# Mutating a minibinder against a cytochrome c domain

The target is a cytochrome c domain-containing protein from Actinomycetota.

Target sequence: MKKAIVLFLFLFIACGSQETVELTTGKEIYTARCSACHQEDFSGRVGPSLKTTSVLNKPDSYWLQTILKGKGSMPAVRITEEQAQIVIDYIRESN

Starting minibinder: SRHHVRAVRRLIAAGELRAAARLVERSLHRAAREGDARWMRALLRLADELKRRMPPDEFHEIFQ

Predicted structure:
């Protein structure tokens, strides 16, 4: 009985076969979490262009809420608040 | 799930582009919540097709 619990724990660890890329730079986060909807060049796809003055001038609170909670048709992005701030800075620096 | 992709294709084939777009939009939220990357990619390809076929005003009315 008790030895079966240890085997299940070992199998659980082995089940994590998916490669996890640690997303630490703004470019890495953007490419992995944003570019599918906004394009790598920020020009937009299903999501709007991120190159416009009206978008770029939104305050950090608007960006954080939009990214972390979603807005309208944009779903919440599954990243941390720290990662969200990093990608916001990256988008602004790139545009 | 994947049955939503088939439902969208059926709506497009029937010329029901607004209904198809609404279903894609709702499905994008669910796919994102579930973290289903393959489903997300399939939905985004369908959204690209709908964006090309629909008047821009109609598409953006649904995808705000």
């Amino acid at each position: 009985m008790k030895k079966a619990i240890v085997l299940f724990l070992f199998l659980f660890i082995a089940c994590g076969s998916q490669e996890t890329v640690e997303l630490t730079t703004g470019k890495e986060i953007y490419t992995a979490r944003c570019s599918a909807c906004h394009q790598e060049d920020f020009s937009g796809r299903v999501g709007p262009s991120l190159k416009t003055t009206s978008v770029l001038n939104k305050p950090d609170s608007y960006w954080l809420q939009t990214i972390l909670k979603g807005k309208g048709s944009m779903p919440a992005v599954r990243i941390t608040e720290e990662q969200a701030q990093i990608v916001i800075d990256y988008i602004r620096e790139s545009n | 799930s994947r049955h939503h992709v088939r439902a969208v294709r059926r709506l497009i084939a029937a010329g029901e582009l607004r209904a198809a777009a609404r279903l894609v939009e709702r499905s994008l939220h669910r796919a994102a919540r579930e973290g289903d990357a393959r489903w997300m990619r399939a939905l985004l390809r369908l959204a690209d097709e709908l964006k090309r076929r629909m008047p821009p005003d109609e598409f953006h009315e649904i995808f705000q």

All the structures and binding effects described here are computed by a prediction model, not measured in a lab.

## Step 1: E25V/K51P

The starting design is our first reference. Its Glu25, in helix 2, rests against target Ser73 and hydrogen-bonds to it, while its Lys51, in helix 3, hydrogen-bonds to the backbone of target Arg45.

Predicted affinity is far lower, and the model cannot place the binder reliably. Proline probably disrupts helix 3, though the valine may contribute.

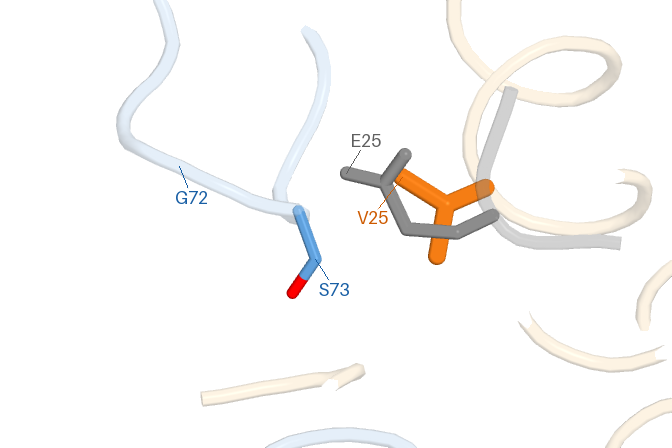
E25V beside target Gly72 and Ser73, with the old side chain gray, the new one orange and target residues blue. Only one of the repeated predictions is pictured each time, with dashes for its possible hydrogen bonds; some don't hold up in repeat predictions, and the text doesn't count them.

## Step 2: E25D/G35K

This step shortens Glu25, the partner of target Ser73, and replaces Gly35, a binder loop residue that grazes target Arg78.

The result is a poorer predicted binder. Asp25 keeps the hydrogen bond but loses the packing, and Lys35 lies against Arg78, where the two positive charges may repel.

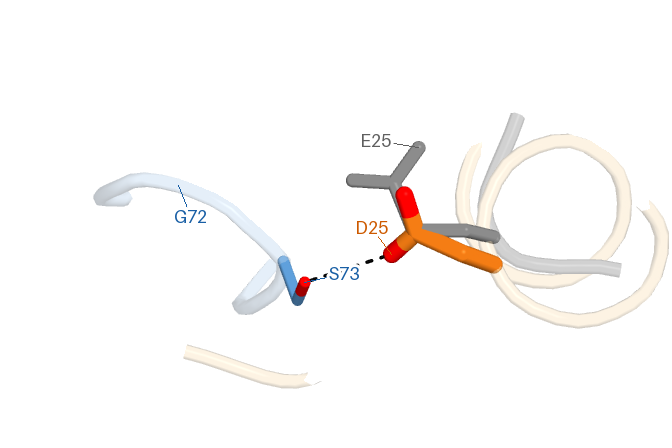
E25D next to target Gly72 and Ser73.

## Step 3: H29N/E34W

In binder helix 2, His29 hydrogen-bonds to the backbone of target Gly72 and leans on Ser73. The binder's Glu34 only brushes target Arg78.

Predicted affinity comes out lower. Asn29 bonds to the target's Ser73 backbone instead and touches its Pro75, while Trp34 adds almost no contact. Losing the Gly72 bond may matter, but neither mutation is tested alone.

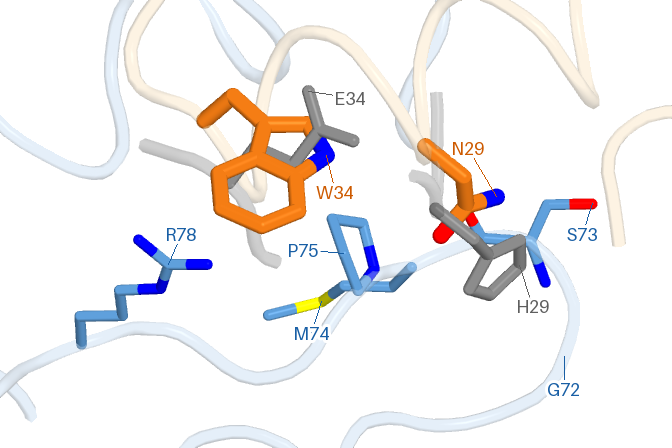
H29N and E34W with target Gly72 through Pro75 and Arg78.

## Step 4: E25K

A single mutation reverses the charge of binder Glu25, which bonds to target Ser73.

This is a much poorer predicted binder, with no dependable binding pose. That stretch of the target already carries Lys69 and Lys71, so another positive charge may be unwelcome.

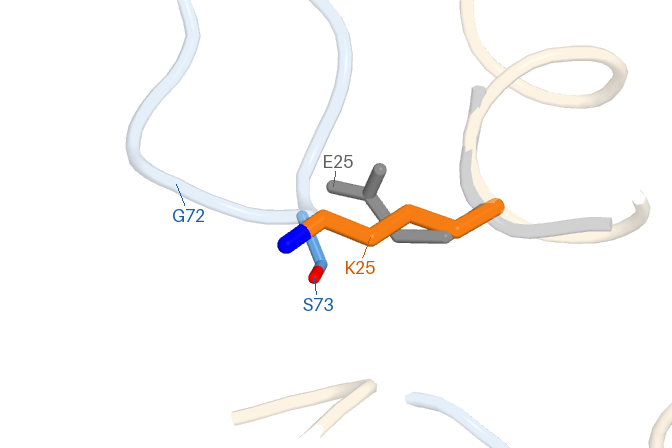
E25K near target Gly72 and Ser73.

## Step 5: A32P/L44K

Binder Ala32, in helix 2, touches target Pro75. Leu44, in helix 3, covers the target's Ala36, Cys37 and Val46.

Predicted affinity drops far lower, and the complex becomes uncertain. Either mutation could be responsible: proline strains a helix, and lysine brings a charge to a nonpolar patch.

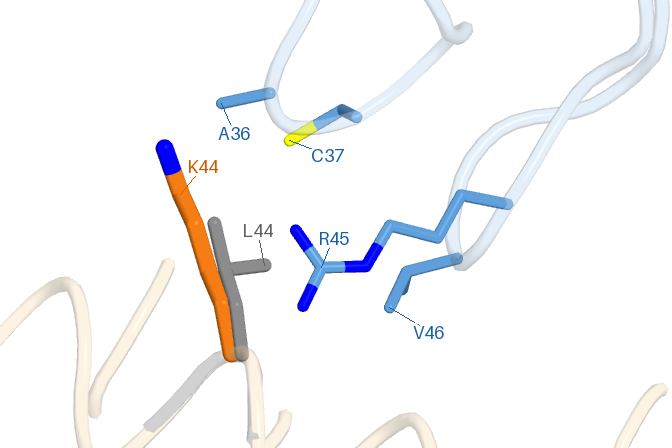
L44K overlaid on the reference pose, with target Ala36, Cys37, Arg45 and Val46.

## Step 6: A47P/F63I

The binder's Ala47, in helix 3, and Phe63, in helix 4, both press against target Val46.

The pair makes a far poorer predicted binder that the model cannot dock convincingly. A distorted helix, the missing aromatic ring, or both could spoil the fit around Val46.

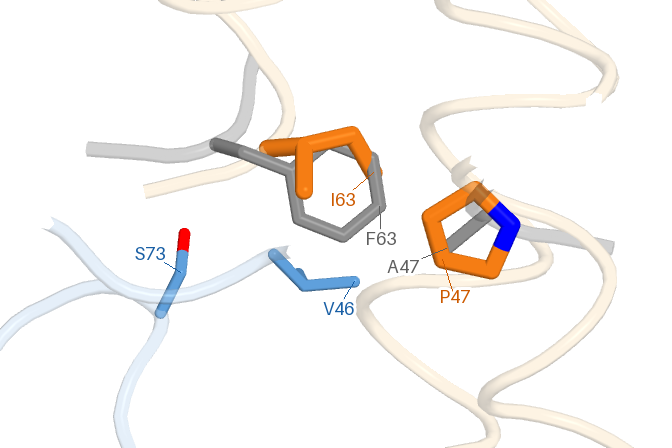
F63I and A47P overlaid on the reference pose, with target Val46 and Ser73.

## Step 7: K51L/I62L

Leucine replaces both binder Lys51, which bonds to the target's Arg45 backbone, and Ile62 in helix 4, whose own backbone bonds to target Ser73.

Predicted affinity is much lower, and no trustworthy pose emerges. Because I62L is conservative, the likelier cause is K51L, which removes a hydrogen-bond donor.

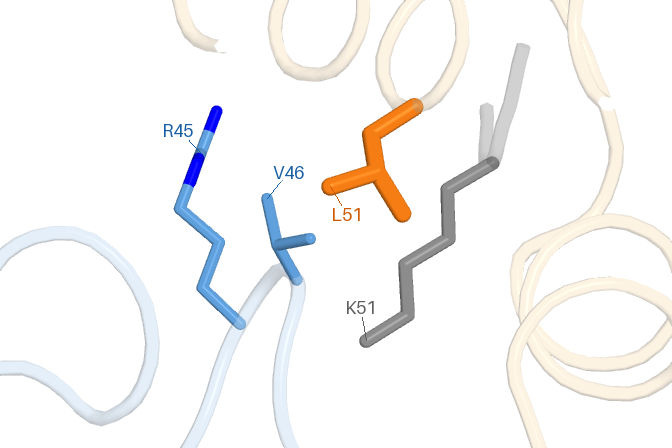
K51L beside target Arg45 and Val46.

## Step 8: E25F/A47Q

Two binder side chains grow: Glu25, against target Ser73, and Ala47, against target Val46.

The variant is a far poorer predicted binder, and its placement is unresolved. Crowding at either site is a plausible reason.

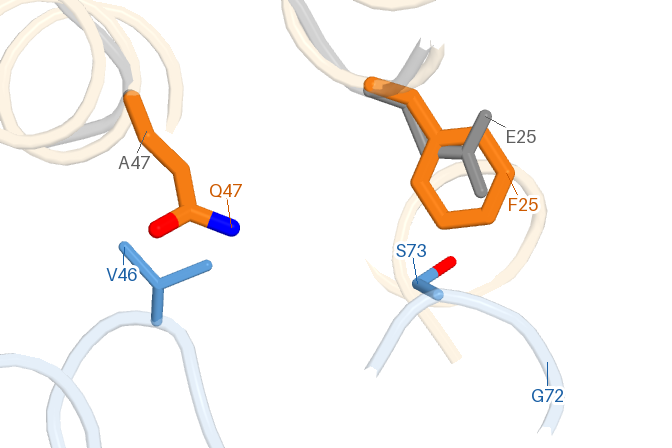
E25F and A47Q overlaid on the reference pose, with target Val46, Gly72 and Ser73.

## Step 9: H29W/A32E

Both mutations fall in binder helix 2, where His29 meets target Gly72 and Ser73, and Ala32 meets target Pro75.

Predicted affinity is higher, and this design becomes the reference. Trp29 keeps the Gly72 backbone bond and spreads across target Gly70, Met74 and Pro75, while Glu32 still touches Pro75. Tryptophan offers a hydrogen-bond donor on a broad ring, which probably suits this loop, although Glu32 may also help.

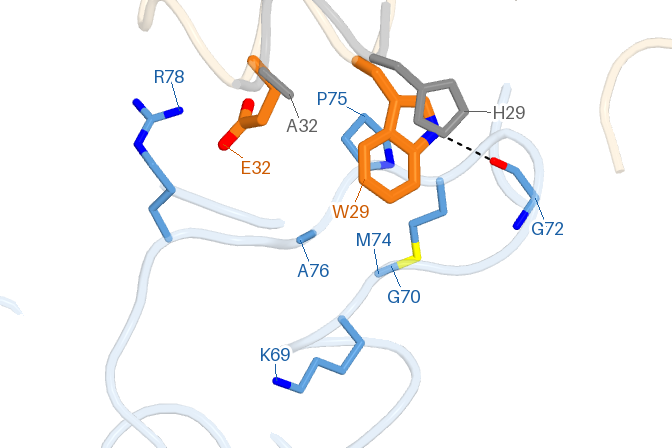
H29W and A32E among target residues including Gly70, Gly72, Met74, Pro75 and Arg78.

## Step 10: E25T/A47G

Binder Glu25, bonded to target Ser73, becomes threonine, and Ala47 loses the methyl group that touches target Val46.

Together they give a better predicted binder, and both are carried forward. Thr25 sits against Ser73 without a hydrogen bond, Gly47 hardly reaches Val46, and binder Ile62 loses its backbone bond to Ser73. These thinner contacts do not explain the gain.

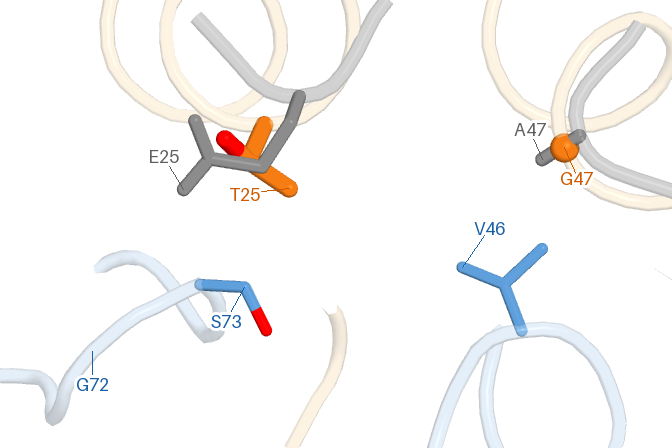
E25T and A47G with target Val46, Gly72 and Ser73.

## Step 11: K51H/Q64T

Binder Lys51 reaches the target's Arg45 backbone. Gln64, the binder's last residue, bonds through its own backbone to target Ser73.

Compared with the reference, predicted affinity is lower. Thr64 preserves the backbone bond, but His51 only skims Arg45, perhaps because histidine lacks lysine's reach.

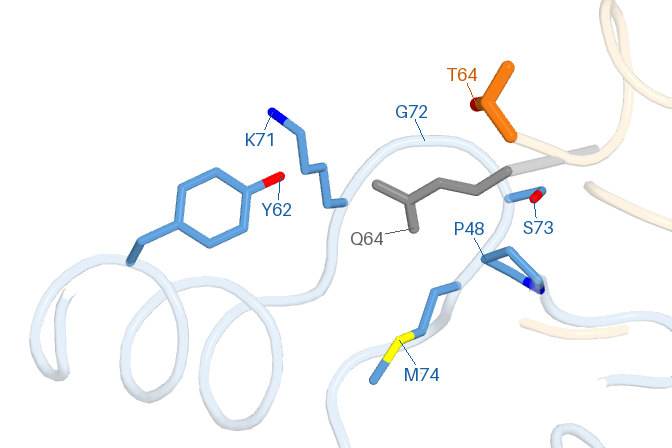
Q64T with target Pro48, Tyr62 and Lys71 through Met74.

## Step 12: W29M

Methionine replaces binder Trp29, which covers target Gly70, Met74 and Pro75 and bonds to Gly72.

This mutation alone makes a much poorer predicted binder. Met29 touches only target Ser73, suggesting that a flexible nonpolar chain cannot replace the ring and its hydrogen bond.

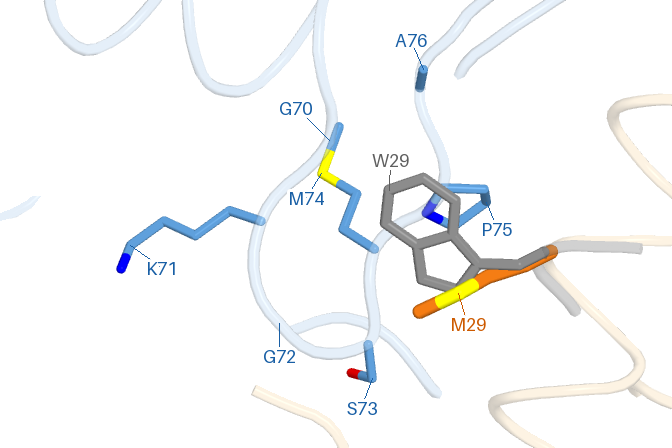
W29M against target residues Gly70 through Ala76.

## Step 13: R33K/D48Y

The binder's Arg33, in helix 2, has only glancing contact with target Arg78. Its Asp48, in helix 3, lies against target Arg45 and forms a salt bridge with it.

Predicted affinity ends up far lower. Lys33 stays peripheral, and Tyr48 touches Arg45 without pairing with its charge. The lost salt bridge is the likeliest cause, though the bonds to target Ser73 also rearrange.

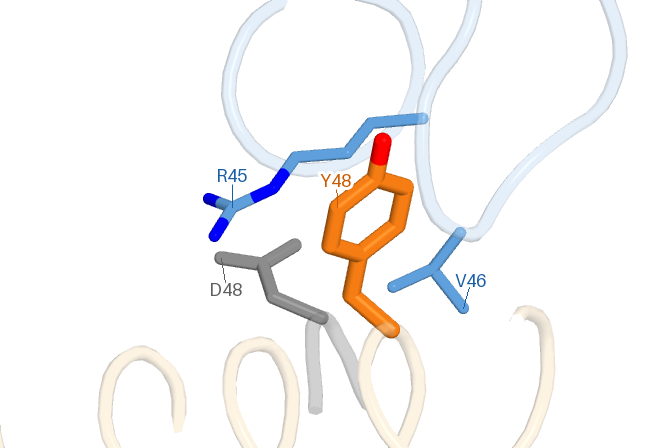
D48Y beside target Arg45 and Val46.

## Step 14: F63Y/Q64N

At the binder's tail, Phe63 rests on target Val46, and the Gln64 backbone bonds to target Ser73.

The outcome is a poorer predicted binder. Tyr63 keeps Val46 and adds packing and a backbone bond to Ser73, but Asn64 scarcely meets target Pro48 or Ser73. A looser terminus may outweigh the added contacts, or the new hydroxyl may carry its own cost.

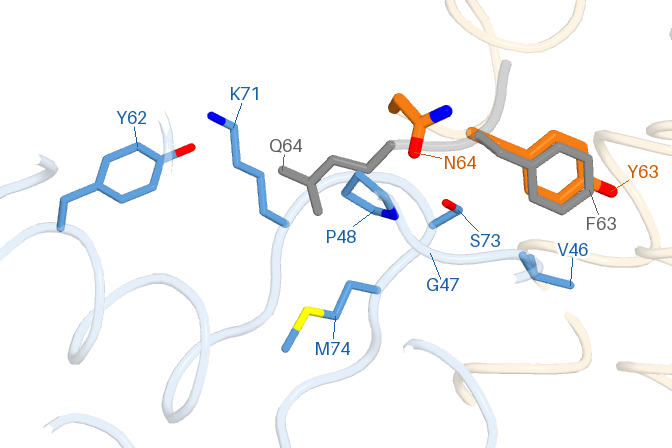
Q64N and F63Y with target residues including Val46, Pro48 and Ser73.

## Step 15: W29R

Arginine takes the place of binder Trp29, whose ring lies across target Gly70, Met74 and Pro75 while bonding to Gly72.

Predicted affinity is far lower. Arg29 retains the Gly72 bond but loses the packing, which suggests that the hydrogen bond is not enough without the aromatic surface.

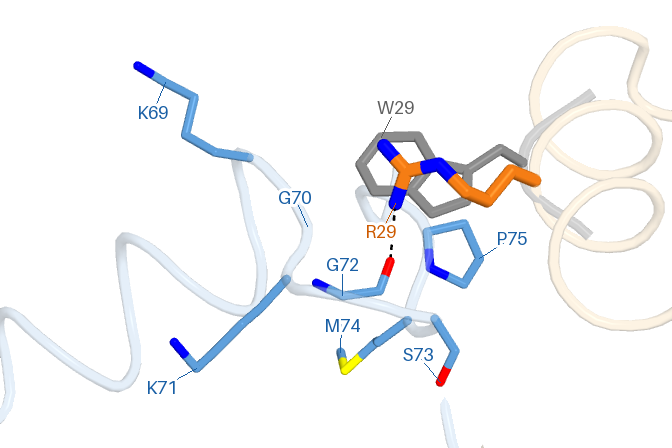
W29R against target residues Lys69 through Pro75.

## Step 16: Q64Y

Binder Gln64, which holds target Ser73 through a backbone bond, becomes tyrosine.

This is a better predicted binder and the new reference. Tyr64 hydrogen-bonds to the target's Arg45 backbone and lies against its Gly47 and Pro48. As at binder position 29, a ring with a donor seems to suit a loop where glycine leaves the backbone accessible.

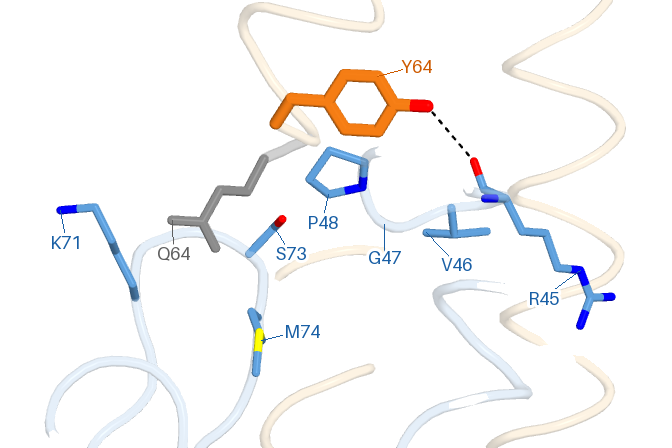
Q64Y with target Arg45 through Pro48, Lys71, Ser73 and Met74.

## Step 17: L28F

Leu28, in binder helix 2, nestles against target Pro75.

With phenylalanine there, predicted affinity is much lower, and the model finds no reliable arrangement. The ring may be too bulky for the space that leucine fills.

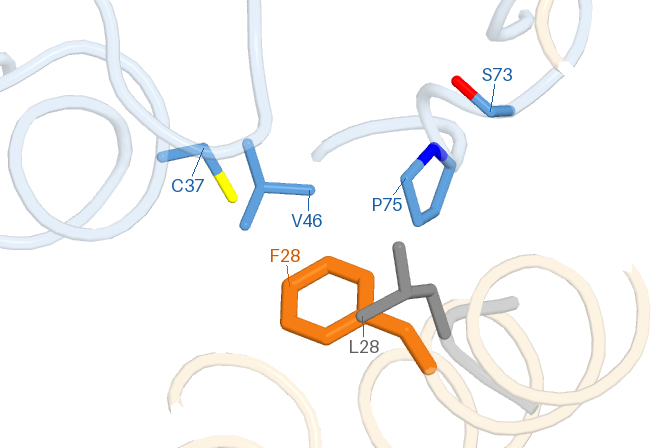
L28F overlaid on the reference pose, with target Cys37, Val46, Ser73 and Pro75.

## Step 18: L28F/E34R

The same mutation beside target Pro75 is paired with a charge reversal at binder Glu34, which lightly touches target Arg78.

Again the design is a far poorer predicted binder with an uncertain pose. L28F is probably sufficient to explain this, and Arg34 does not rescue it.

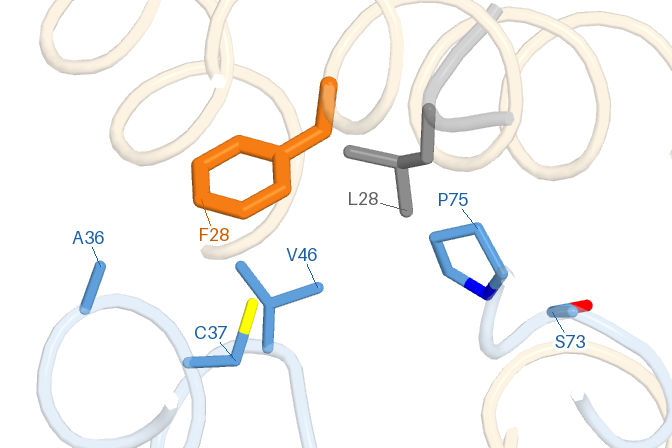
L28F with target Ala36, Cys37, Val46, Ser73 and Pro75.

## Step 19: H3R/L28F

Binder His3, in helix 1, has no consistent target contact. It changes along with Leu28, the neighbor of target Pro75.

Predicted affinity is far lower, and the binding mode is unclear. The shared L28F is again the likely cause.

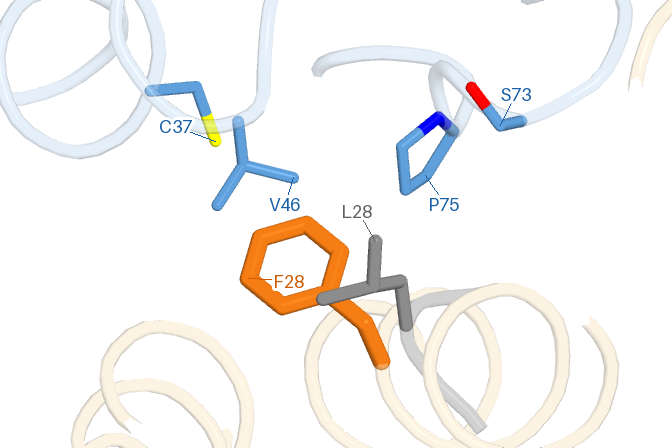
L28F superimposed on the reference pose, beside target Cys37, Val46, Ser73 and Pro75.

## The resulting design

The best design comes from step 16 and carries E25T/H29W/A32E/A47G/Q64Y. Its predicted affinity is far higher than the starting design's, and its interface is modelled with confidence.

Final sequence: SRHHVRAVRRLIAAGELRAAARLVTRSLWRAEREGDARWMRALLRLGDELKRRMPPDEFHEIFY

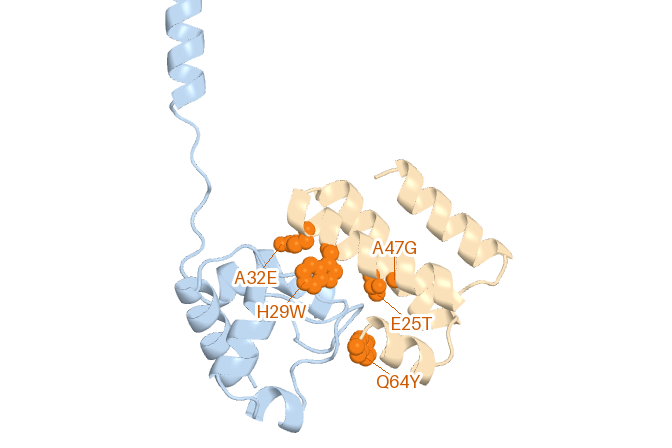
The whole final complex, with the target pale blue, the binder pale orange and side chains that differ from the start as orange spheres.

## What this target wants from a binder

The predictions favor aromatic side chains that both cover the target's loops and hydrogen-bond to their backbone. Binder Trp29 does this between target Gly70 and Pro75, and binder Tyr64 between target Arg45 and Pro48. Single mutations support both choices.

Around target Val46, the favored design keeps the nonpolar Leu44 and Phe63. It holds target Arg45 with an acid at position 48 and a long donor, lysine, at 51. Its Glu32 touches target Pro75, forms a salt bridge with target Arg33 and makes a backbone bond to target Arg78. Small residues, threonine at 25 and glycine at 47, are accepted together. These preferences are less certain because they rest on contacts and paired mutations.

The predictions argue against lysine at binder position 25, phenylalanine at 28, and methionine or arginine in place of Trp29. More tentatively, they disfavor prolines in the interface helices, a charge at 44, and giving up either polar link from positions 48 and 51 to target Arg45.